A helical minibinder for L-2-amino-thiazoline-4-carboxylic acid hydrolase

The binder covered a largely nonpolar surface near the N-terminus of L-2-amino-thiazoline-4-carboxylic acid hydrolase from Syntrophomonadaceae, formed by helices and the loop between them. It was an 85-residue protein that laid two helices against this surface. All structures and binding outcomes described here came from computation, and none was measured.

Target sequence: MDNRLFMYTLVNKLLLAASETMQPLPDGRTLLERIIEGLSDRVLDQFEKDLYPLGNDPVDWARAWIRLLSRQGFVVEEHYEFEEIGDNIEVRIFNGSCSYREYCRQADREGLLFVCPRMQSIKWIISKNTGPHKVVPRDMIHDHYCVAIIASLLQSKE

Starting binder sequence: QSETEREVEEVIRKFEKKFLKIAQEVFLEFFAFLEESEEDDDDDDDDDDEEEEEEEQIKFFFFFIDAFFYQVVEVLMAYVEQRHQ

This is the structural model for those sequences.
């Protein structure tokens, strides 16, 4: 418990520093997204044996990723809700217990660009295993739940 | 040395300075927290499973710090390569 609080204190400060650092760059948001996804990949490498192959269903990969993180004590699995809407997934995260809450709130107060690290990592695991997706934020940090759409970028043939 | 390389090198240096300051501050808080926990030791029960989990969490903590710094640098260096094309 104490080590996790300490770790998240550090991570929130480092994310804020990264936002400050990337803010003046033309592609700053994209660079932040790449940083978060690269970190997610390094975390997966530490725990890959605990993630089971799930085929091509994006929501199954999202749930498996959150379950893996929950087993490691990083999140509370029950605070994550996933709803399939066509080819897309609506993700709702109770933000009262979010490990990145301080980063997102502070960046918002300062007018800094920021990227929700959890939504981005969910998009990353889905994209890695099923096909390209993007995060479309809906209601972030200002309500009880952070809500985003993980939208598929693959176009159906027409 | 291109203008983009100079800009990115300066960005990396600025981030490194912030990173070192944050790490120092957080390490000081961590050591202070550990000392307070030892002073409040009313329970002598050592649990091997609990100690082993704490050691693994500490190892992951240092892994993550190192990974964060290198990931920032890696992304910025790749950005330089893209801008040279």
């Amino acid at each position: 418990m104490d080590n996790r609080l300490f770790m998240y204190t550090l991570v929130n400060k480092l994310l804020l520093a990264a936002s400050e650092t990337m803010q003046p760059l033309p592609d700053g948001r994209t660079l932040l997204e790449r940083i978060i996804e690269g970190l997610s990949d390094r975390v997966l490498d530490q725990f890959e044996k605990d993630l089971y192959p799930l085929g091509n269903d994006p929501v199954d990969w999202a749930r498996a990723w959150i379950r893996l993180l929950s087993r490691q004590g990083f999140v509370v699995e029950e605070h994550y809700e996933f709803e399939e809407i066509g080819d897309n997934i609506e993700v709702r995260i109770f933000n009262g217990s979010c490990s990145y809450r301080e980063y997102c709130r502070q960046a918002d107060r300062e007018g800094l660009l920021f990227v929700c690290p959890r939504m981005q990592s969910i998009k990353w695991i889905i994209s890695k295993n099923t096909g390209p997706h993007k995060v479309v934020p809906r209601d972030m940090i200002h309500d009880h739940y952070c809500v985003a759409i993980i939208a598929s970028l693959l176009q159906s043939k027409e | 040395q291109s203008e983009t390389e100079r800009e990115v090198e300066e960005v990396i240096r600025k981030f490194e300075k912030k990173f070192l300051k944050i790490a120092q501050e957080v390490f000081l808080e961590f050591f202070a927290f550990l000392e307070e926990s030892e002073e409040d030791d009313d329970d002598d029960d050592d649990d091997d499973d609990e100690e082993e989990e704490e050691e693994e969490q500490i190892k992951f903590f240092f892994f993550f710090i190192d990974a964060f710094f290198y990931q920032v640098v890696e992304v910025l260096m790749a950005y330089v390569e893209q801008r040279h094309q």

Each variant was built on the running best, initially the starting design, and compared with it. Changes always refer to the binder.

The first variant combined F64L and F68N in the second helix, and predicted binding was much weaker. Binder Phe68 had rested against target Leu14, Leu15, Ala18 and Leu39, whereas asparagine reached only Leu14 and Leu39. Leu64 kept the contact with target Val11 and added Met7. A small polar amide among leucines was the likelier cause, although the changes were not separated.

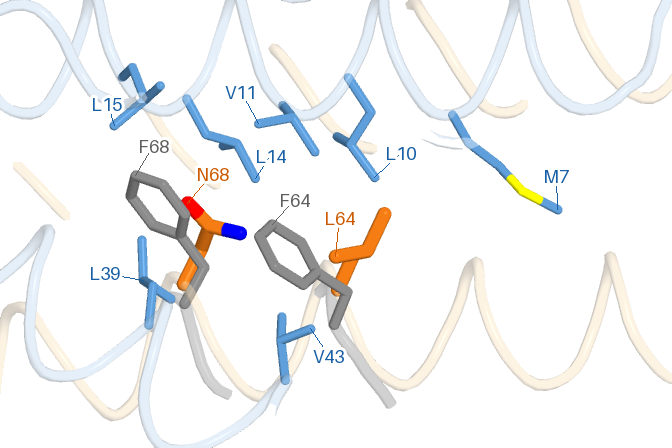
F68N and F64L near target Val11, Leu14, Leu15 and Leu39, with old side chains gray, new ones orange and target residues blue. The close-ups each come from a single predicted structure, whose polar contacts are dashed; the description keeps to bonds found in a majority of the models.

With F19L and F61Y, the design was less likely to bind, by the model. Leu19, in the first helix, still touched target Leu14. Tyr61, in the second, formed a hydrogen bond to the backbone of target Asn3 but lost the contact that phenylalanine had made with Leu10. The new bond may have been poor compensation for nonpolar packing.

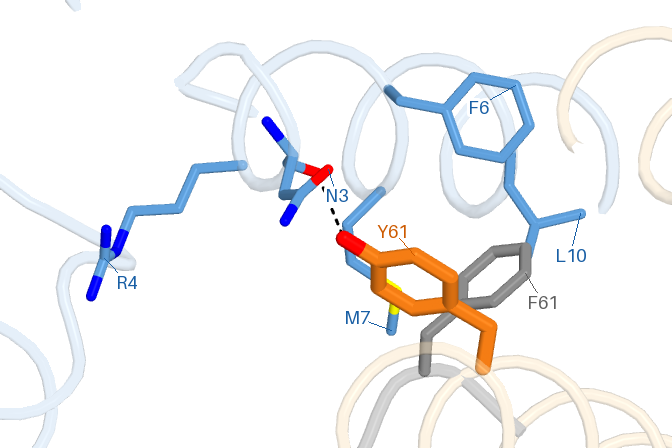
F61Y beside target Asn3, Phe6, Met7 and Leu10.

I22L and Y79F left predicted binding about the same. Leu22 met target Lys13 and Leu14, as isoleucine had. Near the end of the second helix, Phe79 stayed against target Leu31 and exchanged Asp27 for Pro26. These conservative changes seemed tolerated, but neither was kept.

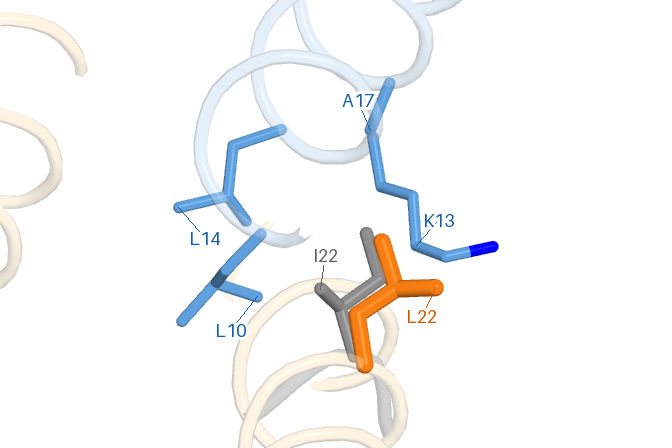
I22L beside target Lys13 and Leu14.

The next variant carried F61H and F64Y, and predicted binding weakened. The smaller, more polar His61 retained target Met7 but lost Phe6 and Leu10. Tyr64 reached beyond target Val11 to Met7, Leu39, Val43 and Phe74, yet this wider reach did not rescue the pair. Both replacements of binder Phe61 had lost target Leu10, suggesting that this contact mattered.

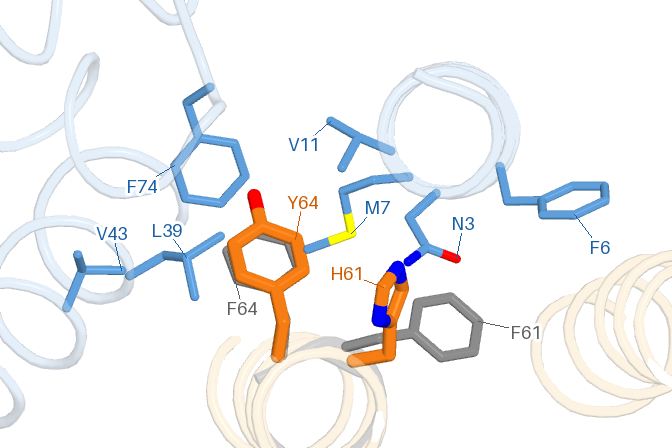
F64Y and F61H among target Phe6, Met7, Val11, Leu39, Val43 and Phe74.

I65A and Q71I, both in the second helix, strengthened predicted binding. Binder Gln71 had lain against target Gly38 and Leu39, and isoleucine kept these contacts while adding Ile35. Glycine has no side chain, so it leaves a shallow hollow that a nonpolar group could plausibly fill better than an amide. Ala65 only grazed target Leu10, which Ile65 had contacted, while the first helix gained contacts with target Thr9 and Thr21, perhaps by settling differently. Both changes entered the running best.

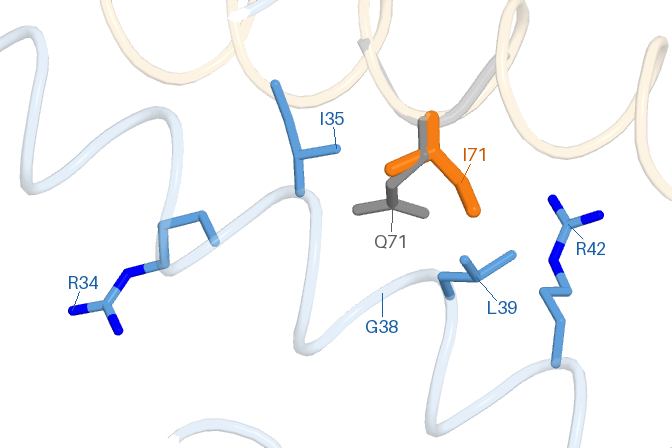
Q71I facing target Ile35, Gly38 and Leu39.

For F33E with Y79E, the model found little difference in the likelihood of binding. Glu33 gave up the contacts of phenylalanine with target Met1 and Phe6. Glu79 lost a hydrogen bond to target Asp27 and packing against Leu31, and it formed a salt bridge with Arg34 while sitting near the like charge of Asp27. Attraction and repulsion may have offset each other, and new contacts from binder Phe30 and Phe31 may have covered for Phe33. The running best stood.

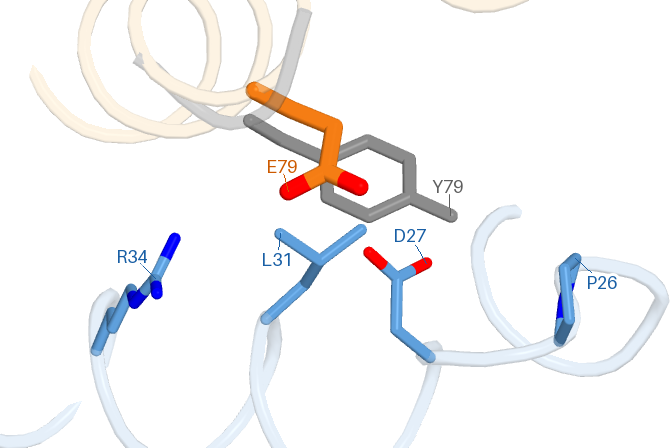
Y79E near target Asp27, Leu31 and Arg34.

E54A with A67M made the design more likely to bind, by the model. Position 54 had no steady target contact in either form. Binder Ala67 had scarcely reached target Arg42, but the longer methionine lay against it, and binder Phe61 gained contact with target Met7. Arginine has a hydrocarbon stem that suits a flexible nonpolar neighbor, so Met67 offered the more direct explanation, though an indirect effect of Ala54 remained possible. This variant became the running best.

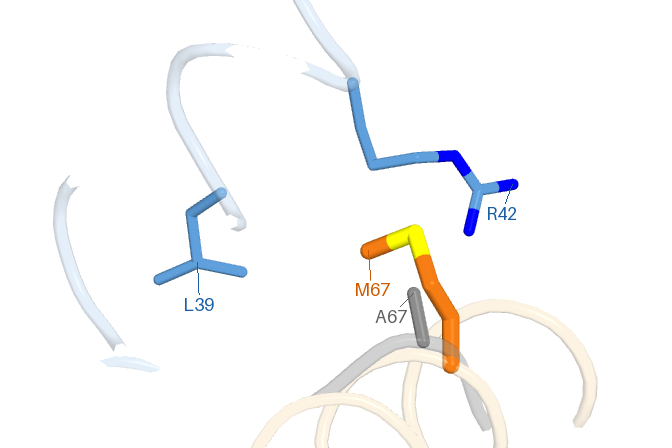
A67M beside target Leu39 and Arg42.

Predicted binding held about level after I12L and F30Y in the first helix. Position 12 stayed clear of the target. Tyr30 kept its ring against target Phe6 and turned a packing contact with Asn3 into a hydrogen bond. Such a bond replaces bonds to water, which may explain the lack of gain. The pair was not retained.

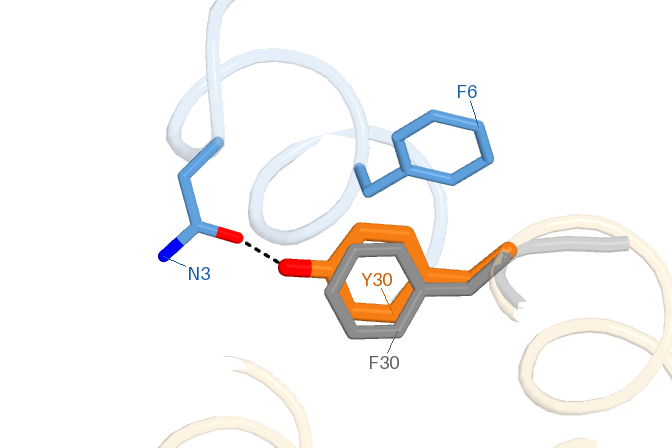
F30Y beside target Asn3 and Phe6.

Q57H and F68H gave much weaker predicted binding. His57 still touched target Asn3 but lost the hydrogen bond that glutamine had made. His68 lost target Leu15 and gained Val11, while binder Phe61 and Phe64 lost contact with target Met7 and Val11, respectively. As with asparagine, a polar side chain at position 68 appeared ill suited to its leucine-rich surroundings.

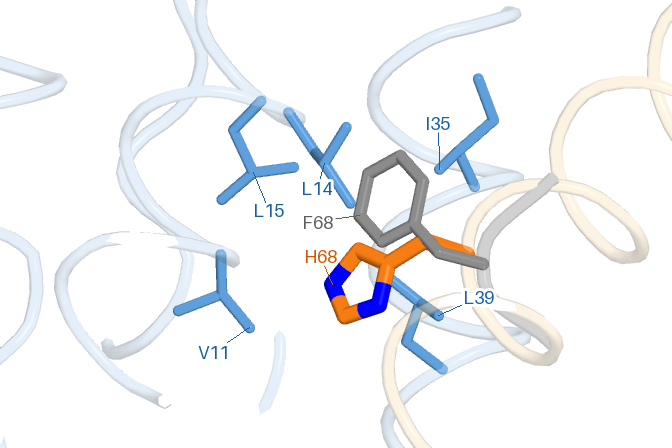
F68H among target Val11, Leu14, Leu15 and Leu39.

A variant with V26L and A65V was far less likely to bind, by the model. Leu26 touched target Thr9, Leu10 and Lys13, just as valine had, and Val65 restored firmer contact with Leu10. Farther along, binder Lys18 lost its packing against target Glu20 and Thr21. Added bulk on both helices around target Leu10 may have shifted the binder, but the contacts did not explain so large a decline.

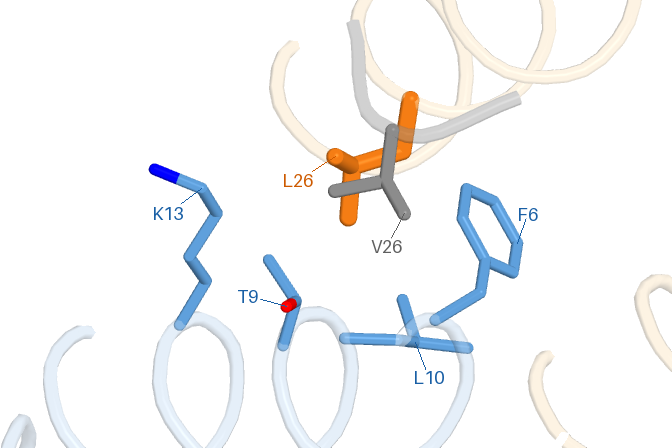
V26L near target Thr9, Leu10 and Lys13.

F15A and F33M, both in the first helix, sharply weakened predicted binding. Binder Phe15 had covered target Ala17, Ala18 and Thr21, small residues that leave room for a broad ring, whereas alanine only brushed Thr21. Neighboring binder Lys18 also lost packing. Met33 kept target Phe6 but lost Met1. Because the earlier variant with Glu33 had lost both contacts without evident cost, F15A was the stronger suspect.

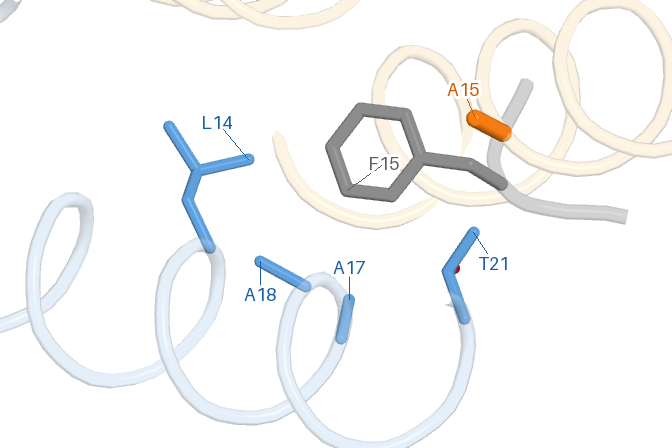
F15A facing target Ala17, Ala18 and Thr21.

When K18N was paired with I71W, predicted binding became much weaker. The short, neutral Asn18 lost the salt bridge to target Glu20 and the contact with Thr21, and hardly reached Ala17. Trp71 kept the neighbors of isoleucine and added hydrogen bonds to the backbone of target Arg34 and Ile35. Either the lost charge pair or the bulky indole in a shallow site could have outweighed those additions.

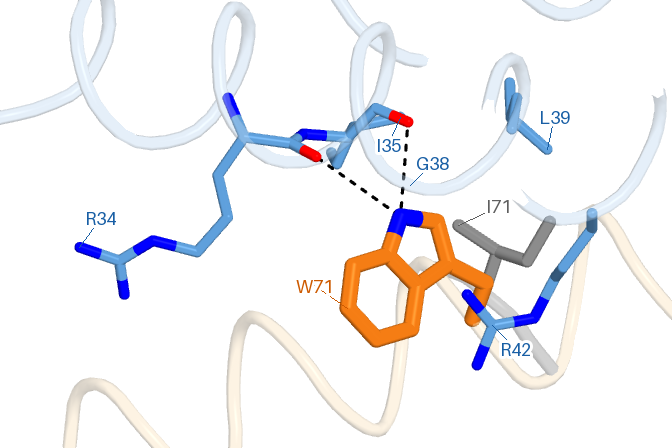
I71W against target Arg34, Ile35, Gly38, Leu39 and Arg42.

E29L and I71V produced no appreciable change in predicted binding. Position 29 only skimmed target Phe6, whether charged or nonpolar. Val71 preserved the contacts of isoleucine with target Ile35, Gly38, Leu39 and Arg42, suggesting that a compact branched side chain sufficed. The running best kept Glu29 and Ile71.

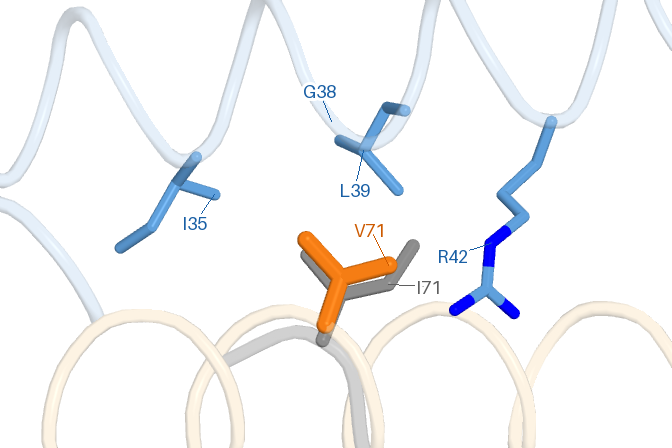
I71V against target Ile35, Gly38, Leu39 and Arg42.

With F33Y and F63Y, the design was about as likely to bind, by the model. Tyr33 maintained the contacts with target Met1 and Phe6, and position 63 had no steady contact before or after. The added hydroxyl groups apparently found no useful partners, and neither was adopted.

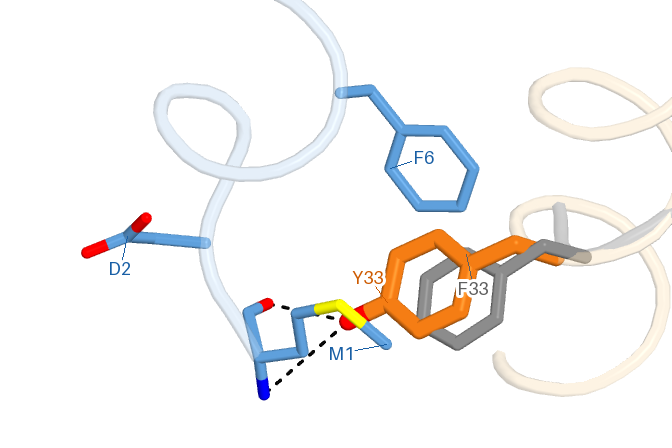
F33Y beside target Met1 and Phe6.

F19L and Q57F left predicted binding essentially unchanged, and the running best remained. Leu19 again touched target Leu14. Phe57 exchanged the hydrogen bond to target Asn3 for broader packing against Asn3, Phe6 and Met7. Unless that packing masked a loss, F19L was tolerated and the Asn3 bond was dispensable. This pointed toward F61Y and F68H as the costly changes in the earlier variants containing F19L and Q57H.

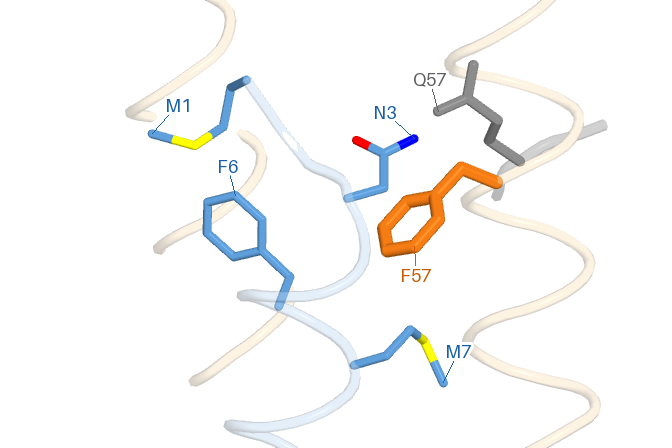
Q57F near target Asn3, Phe6 and Met7.

The best design overall carried E54A, I65A, A67M and Q71I. Its predicted binding was stronger than that of the starting design, and its interface was modelled with confidence.

Final binder sequence: QSETEREVEEVIRKFEKKFLKIAQEVFLEFFAFLEESEEDDDDDDDDDDEEEEAEEQIKFFFFFADMFFYIVVEVLMAYVEQRHQ

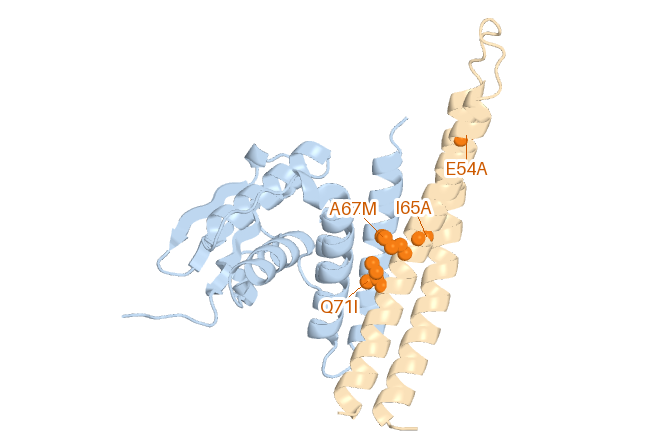
The final complex, with the target pale blue, the binder pale orange and side chains that differ from the start shown as orange spheres.

For this target, the predictions favored a nonpolar center, with binder Phe68 against target Leu14, Leu15 and Leu39, binder Phe61 and Phe64 over target Met7 and Leu10, and binder Phe15 across target Ala17, Ala18 and Thr21. They also favored isoleucine or valine at binder position 71 over target Gly38, methionine at 67 beside target Arg42, and lysine at 18 paired with target Glu20. Binder positions 33 and 79, at the margins, appeared more permissive. Because changes came in pairs, each assignment remained an inference. On that basis, the predictions argued against polar replacements at binder positions 61 and 68, shortening at 15 or 18, tryptophan at 71, and enlarging Val26 and Ala65 together.